# Editing a minibinder against an Immunity protein 35 domain

The target is the Immunity protein 35 domain-containing protein from Nocardiopsis.

Target sequence: MLTLLSTDEDMCSMMTKEEAIEVARKFFDDAVGKLILQGGMISERDIFCHEKYVVLPWDSIAFLKEGKWEECFIGNAPIRVDRETGGCEFIGVRQAVEYRKLGFPV

Starting binder: PKREVIEVFDLLDKLVDLGAKKEVDEKAVEEVVKEIKSRLDKMENKVLVNRIEWILFKIQILIEKGKIAKVKAKQKLKLYKNEFLNELN

Computed backbone of the complex, before any changes:
Amino acid sequence: MLTLLSTDEDMCSMMTKEEAIEVARKFFDDAVGKLILQGGMISERDIFCHEKYVVLPWDSIAFLKEGKWEECFIGNAPIRVDRETGGCEFIGVRQAVEYRKLGFPV
Amino acid sequence: PKREVIEVFDLLDKLVDLGAKKEVDEKAVEEVVKEIKSRLDKMENKVLVNRIEWILFKIQILIEKGKIAKVKAKQKLKLYKNEFLNELN
Repeated sequence: MLTLLSTDEDMCSMMTKEEAIEVARKFFDDAVGKLILQGGMISERDIFCHEKYVVLPWDSIAFLKEGKWEECFIGNAPIRVDRETGGCEFIGVRQAVEYRKLGFPV
Repeated sequence: PKREVIEVFDLLDKLVDLGAKKEVDEKAVEEVVKEIKSRLDKMENKVLVNRIEWILFKIQILIEKGKIAKVKAKQKLKLYKNEFLNELN
């Protein structure tokens, strides 16, 4: 009983998936806040977790909501959030290849 | 450094032309991709290199899927090229 409570307290140091998504939204807005091609959004159905990370693909609203594949973005590296630190980054191609090998939607 | 960016985007534009054809010449695509990667290896601005590497990666995926929209893809390349050149000022 007491051991379980101690274990739960230690795990509370990592943000939840929902908290990480909110951190990523702020990072997205800040990093592409001057996006001339307005109409990008995080692809919520393609968000995945792997290890301590939450990875958030994003693309044009026209593509994601309307299926207009010709309007997809080409410079839209996914956002990755470290749930332990709150650190955000756009992933590199090497990391994207590894995620694809694992079957994730990158 | 601006010349390096211009030349890489010229190659990306050529890659779009090759990928938009009904019958994709895979050897020609491979040679252009190889040349782009060679030029990126020589560039010092690693943040910019990473961004261009993603553009190349996405174009290769679209070619593989047969989903290159030539006019739209070239428009996107022009926007990114101008953004990157402005960042070098």

All structures here are computed rather than measured, and every verdict on binding is a prediction from a modeled interface score.

## F57Q/L62A

What happens when Phe57 and Leu62, on the binder's helix 3, become glutamine and alanine?

Prediction: The mutant is far inferior by the score, so the starting design remains the current lead. Phe57 originally rests against the target's Val93, Ala96 and Val97, and Leu62 against its Cys72. Losing this nonpolar packing is a plausible cause, but the mutant cannot be placed reliably, and neither edit can be blamed alone.

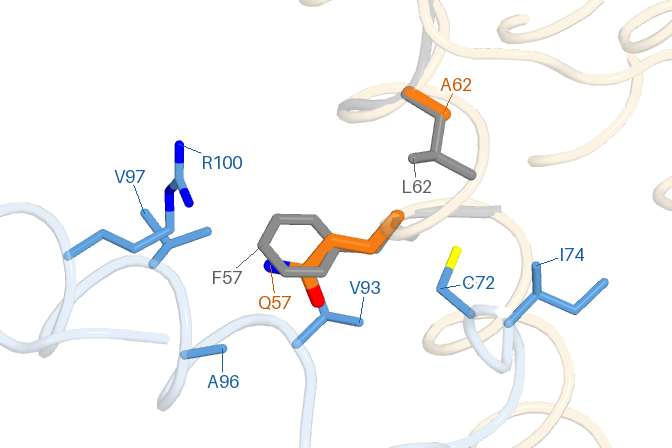
F57Q/L62A laid onto the earlier pose, with old side chains gray, new ones orange, and target residues, including Cys72, Val93 and Val97, blue. Only one of the repeated predictions is pictured each time, with dashes for its possible hydrogen bonds; some don't hold up in repeat predictions, and the text doesn't count them.

## A69H/K76Q

How does the binder fare with histidine at loop position 69 and glutamine at position 76 of helix 4?

Prediction: It outperforms the start in silico and becomes the current lead. His69 lies against the target's Trp69 and Glu70, as alanine did. Gln76 keeps lysine's hydrogen bond to the target's Cys72 backbone, trades the one at Glu70 for one at Ile74, and adds packing against Phe73. An amide both donates and accepts hydrogen bonds, which may suit this loop's backbone, though the edits are not tested separately.

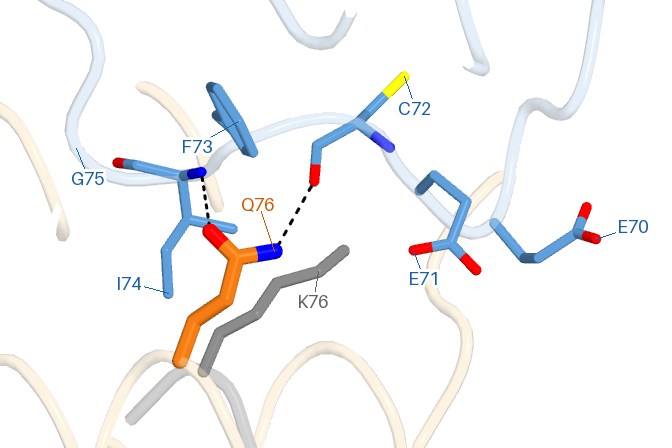
K76Q beside the target's Glu70 through Gly75.

## E64S

Does shortening Glu64 on the binder's helix 3 to serine matter?

Prediction: The mutant is level with the current lead and is not kept. Glu64's salt bridge to the target's Arg100 disappears, as does binder Ile61's packing against that arginine, and serine finds no lasting partner. The charge pair seems dispensable.

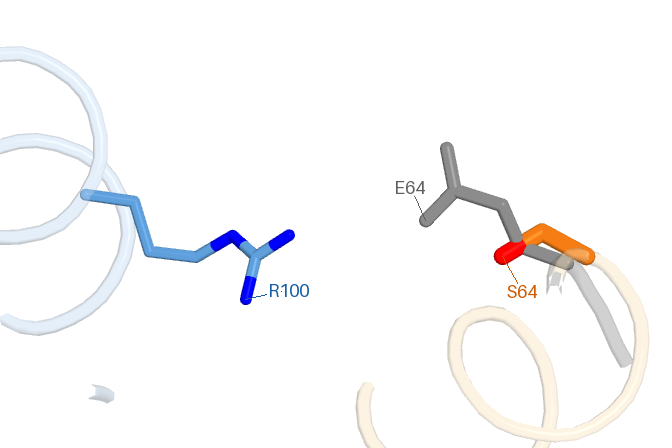
E64S with the target's Arg100.

## E23N/N50D

What follows from asparagine at the binder's loop position 23 and aspartate at position 50 of helix 3?

Prediction: Little changes by the score, and both edits are dropped. Neither position holds a steady contact with the target before or after, which may explain why moving a negative charge matters so little. The binder's Phe57 and Ile61 lose touch with the target's Arg100 at no evident cost.

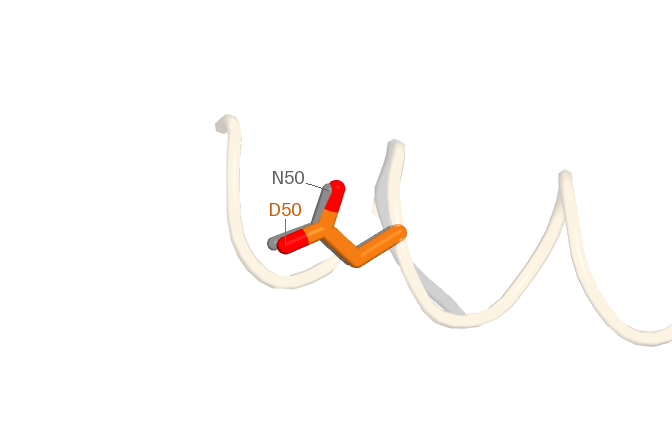
N50D, with no target residue close enough to draw.

## K72Q/E83A

What if Lys72 and Glu83, on the binder's helix 4, become uncharged glutamine and alanine?

Prediction: The result is a near tie in silico, so the current lead stays. Gln72 replaces a salt bridge to the target's Glu71 with a hydrogen bond, and Ala83 still meets the target's Ile36. Neutral side chains appear able to serve the same partners.

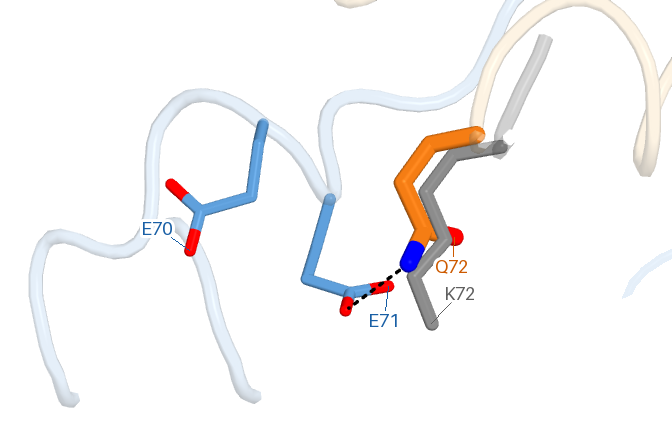
K72Q with the target's Glu70 and Glu71.

## K67T

How does threonine compare with lysine at the binder's loop position 67?

Prediction: They are about equal by the score, and lysine stays. Each leans on the target's Trp69, suggesting that this contact needs no positive charge. Elsewhere, binder Trp54 gains a hydrogen bond to the target's Ile91 backbone, with no net benefit.

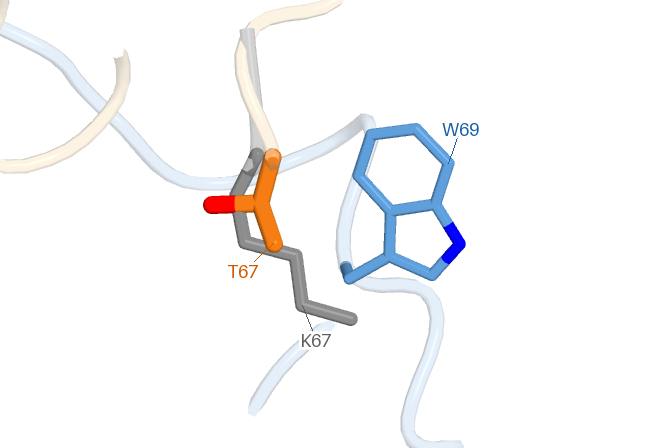
K67T with the target's Trp69.

## Y80F

What does removing the hydroxyl from Tyr80, on the binder's helix 4, do?

Prediction: The mutant roughly matches the current lead and is set aside. Phenylalanine gives up the hydrogen bond to the target's Gly75 backbone, but extends its packing from Ile36 and Gly75 to Leu37 and Ile74. Broader nonpolar contact may offset the lost bond.

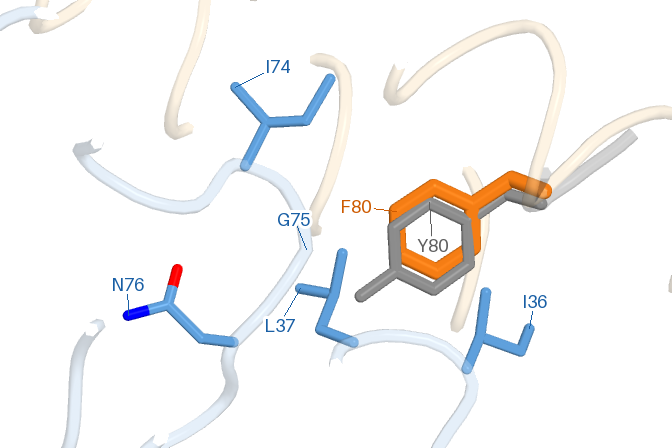
Y80F among the target's Ile36, Leu37, Ile74 and Gly75.

## W54H

What happens when the smaller histidine replaces Trp54 on the binder's helix 3?

Prediction: This mutant is superior by the score and takes over as the current lead. Tryptophan spreads across the target's Gly75 through Pro78, Ile91 through Val93, and Ala96. Histidine covers less, but hydrogen-bonds to the backbones of Ile91 and Val93. Its ring nitrogens probably satisfy backbone groups that bulk alone cannot.

Other binder residues may contribute: Asn50 now bonds to the target's Val93 backbone, Glu53 packs against that valine, and Tyr80 bonds to the target's Ile74 backbone.

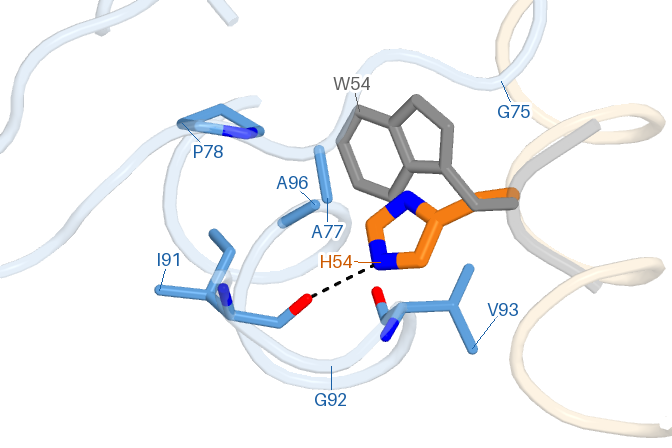
W54H with the target's Gly75, Ala77, Ile91, Gly92 and Val93.

## I61Y

How does tyrosine fare in place of Ile61 on the binder's helix 3?

Prediction: It makes no real difference in silico, so isoleucine remains. The larger side chain keeps contact with the target's Arg100 and reaches its Trp69. However, binder Glu64 loses its salt bridge and binder His69 leaves Trp69, so gains and losses may cancel.

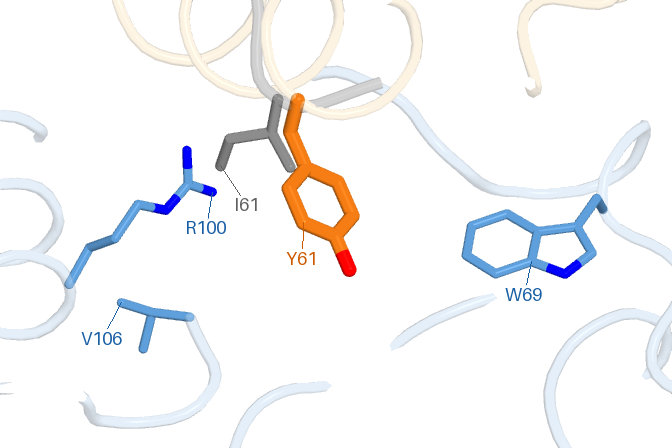
I61Y with the target's Trp69, Arg100 and Val106.

## H69K

What is the effect of lysine in place of the binder's loop residue His69?

Prediction: By the score it is a draw, and histidine is retained. Lysine touches the target's Glu70 without forming a salt bridge and lets go of its Trp69. The binder's Leu62 and Lys65 pick up that tryptophan, perhaps compensating.

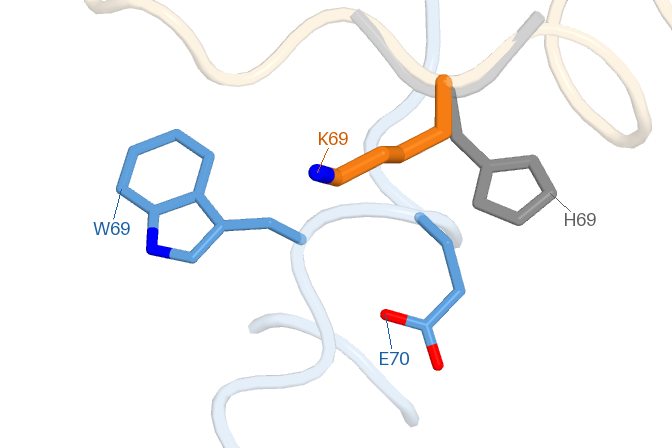
H69K with the target's Trp69 and Glu70.

## F57D

What if the binder's aromatic Phe57 becomes a small, charged aspartate?

Prediction: The mutant performs about as well as the current lead, but is not adopted. Phenylalanine covers the target's Val93, Ala96, Val97 and Arg100. Aspartate retains only the Val93 packing, yet forms a salt bridge with Arg100 while binder Glu64 loses its own. Charge pairing may substitute for nonpolar coverage here.

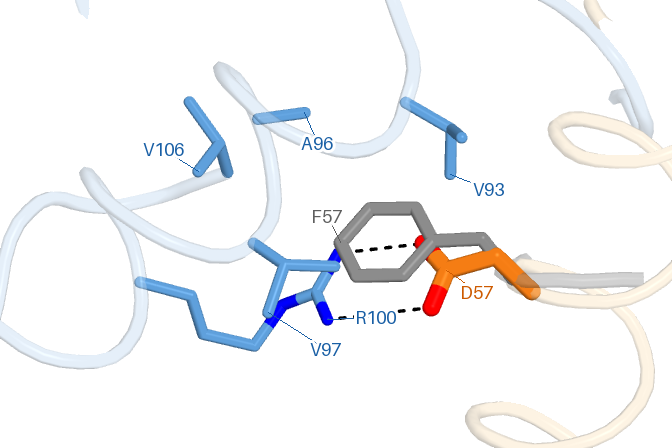
F57D with the target's Val93, Ala96, Val97 and Arg100.

## N50V/F57I

How do valine at position 50 and isoleucine at position 57, both on the binder's helix 3, work together?

Prediction: The mutant underperforms by a wide margin in silico and is discarded. Valine's side chain cannot reproduce Asn50's hydrogen bond to the target's Val93 backbone. Ile57 loses phenylalanine's packing and only grazes the target's Arg100, whose salt bridge with binder Glu64 also vanishes. Unlike aspartate, isoleucine seems to offer nothing in exchange, although either edit could drive the decline.

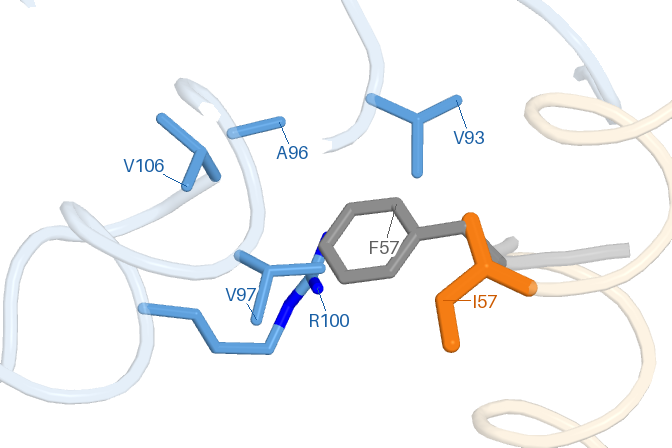
F57I with the target's Val93, Ala96, Val97 and Arg100.

## I55V

Does trimming Ile55 on the binder's helix 3 to valine change anything?

Prediction: The score hardly moves, and the current lead stands. Both side chains sit against the target's Ile74, so the extra carbon appears unnecessary for this hydrophobic contact.

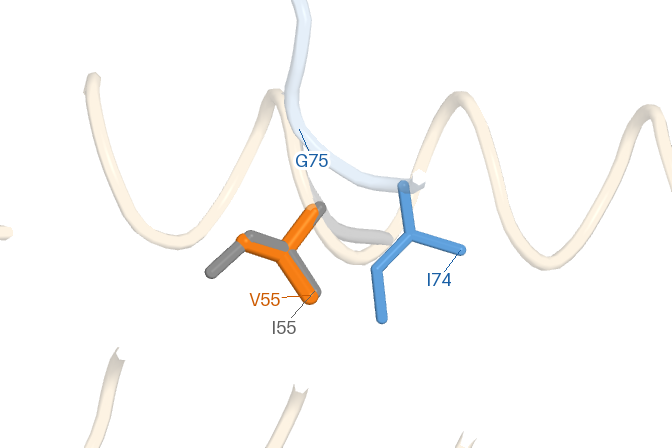
I55V with the target's Ile74 and Gly75.

## E53G

What comes of replacing Glu53, on the binder's helix 3, with glycine?

Prediction: The mutant outperforms the current lead in silico and replaces it. Glutamate packs against the target's Val93, which glycine scarcely reaches, while binder Phe57 gains contact with the target's Val106. Removing the side chain may let the nearby ring settle more fully. The contacts explain this only partly, especially as glycine usually destabilizes helices.

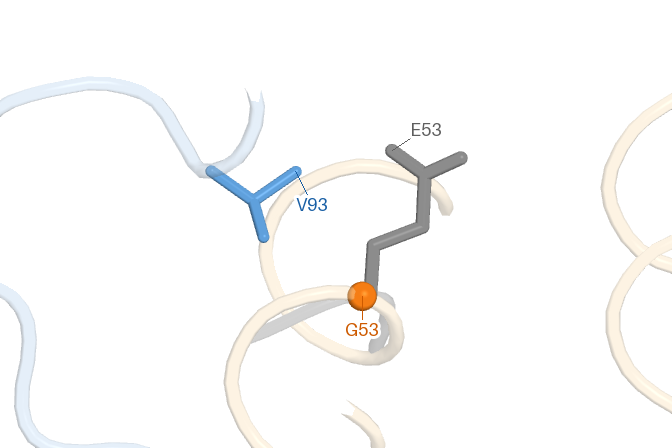
E53G with the target's Val93.

## A73V

What does enlarging Ala73 on the binder's helix 4 to valine do?

Prediction: The mutant is on a par with the current lead and goes no further. Valine turns a glancing touch on the target's Ile74 into real packing. Several binder residues already surround Ile74, so more coverage may add little.

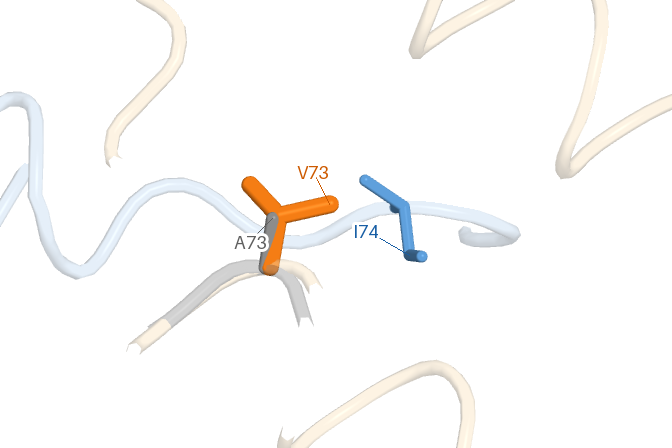
A73V with the target's Ile74.

## K67V

How does the binder respond to nonpolar valine in place of its loop residue Lys67?

Prediction: Performance in silico is essentially unchanged, and the edit is left behind. Valine meets the target's Trp69 just as lysine and threonine do, so hydrophobicity brings no apparent advantage.

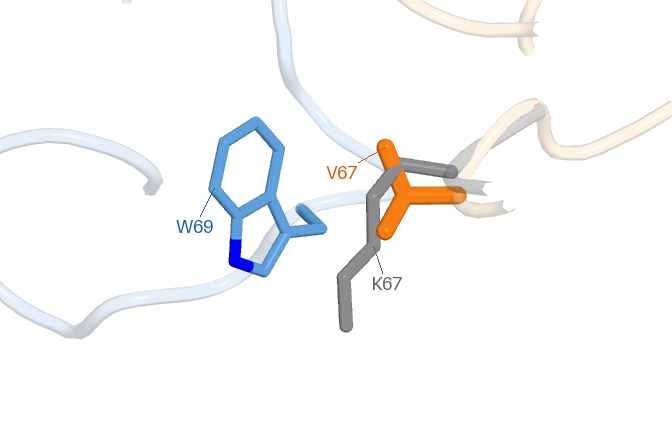
K67V with the target's Trp69.

## L79W

What happens with tryptophan in place of Leu79 on the binder's helix 4?

Prediction: Neither design is clearly superior by the score, so leucine stays. Leucine only brushes the target's Ile36 and Leu37, whereas the larger ring settles against Leu37. The contacts do not show why this brings no gain.

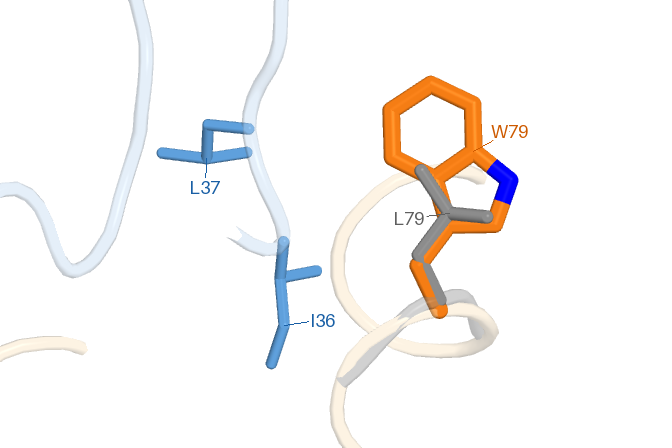
L79W with the target's Ile36 and Leu37.

## K67H

Does a histidine ring at the binder's position 67 behave differently from lysine?

Prediction: The two are comparable in silico, leaving the current lead in place. Histidine also rests on the target's Trp69, reinforcing the impression that this loop position accepts varied chemistry.

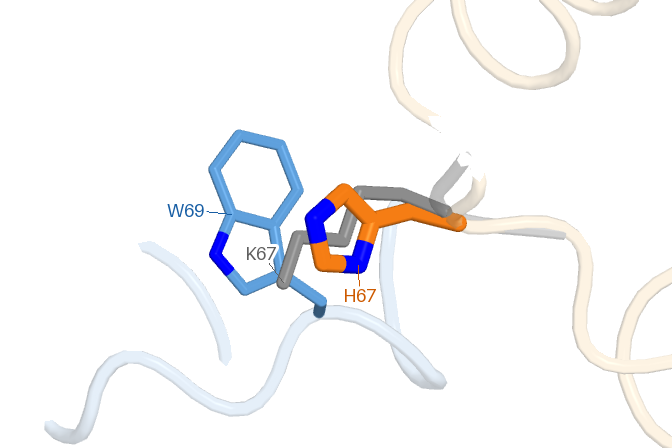
K67H with the target's Trp69.

## H54F/E64M

What results when His54 and Glu64, on the binder's helix 3, become phenylalanine and methionine?

Prediction: The mutant is inferior by the score and is not carried forward. Phe54 packs more widely, adding the target's Asn76, Pro78 and Ala96, but cannot make histidine's bonds to the Ile91 and Val93 backbones. Met64 gives up the salt bridge to the target's Arg100. Since E64S loses that bridge harmlessly in an earlier design, position 54 is the likelier cause, though H54F is not tested alone.

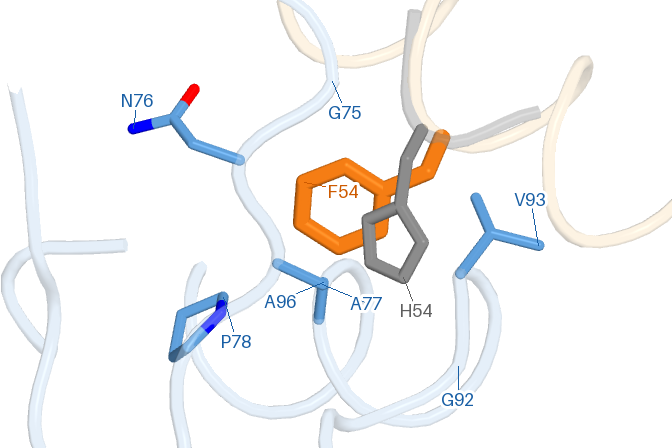
H54F with the target's Gly75 through Pro78, Gly92, Val93 and Ala96.

## E53G/W54H/A69H/K76Q

The best design overall carries these four edits. It is far superior to the start by the score, and its interface is predicted with confidence.

Final binder: PKREVIEVFDLLDKLVDLGAKKEVDEKAVEEVVKEIKSRLDKMENKVLVNRIGHILFKIQILIEKGKIHKVKAKQQLKLYKNEFLNELN

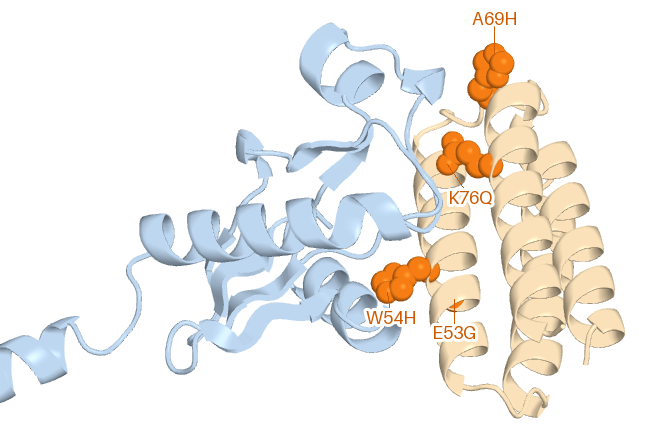
The whole final complex, with the target pale blue, the binder pale orange, and side chains that differ from the start as orange spheres.

The predictions favor a binder whose helices 3 and 4 offer polar side chains to the target's backbone. His54 bonds to the target's Ile91 and Val93, supported by Asn50 at Val93. Gln76, introduced together with His69, bonds to the target's Cys72 and Ile74. Binder Lys58, never edited, pairs with the target's Asp59 and bonds to its Phe73 and Asn76.

Around these bonds, the favored design packs Ile55, Ile59, Leu77 and Tyr80 against the target's Ile74. Binder position 57 does well with phenylalanine across the target's Val93 to Arg100 helix, or with aspartate paired to Arg100, and glycine is preferred to glutamate at binder position 53.

The models disfavor the combinations F57Q/L62A, N50V/F57I and H54F/E64M, which suggests avoiding the loss of backbone bonds from binder positions 50 and 54, or of packing at 57 with nothing in return. Varying binder position 67, or adding bulk at 61, 73 or 79, brings no predicted gain in binding.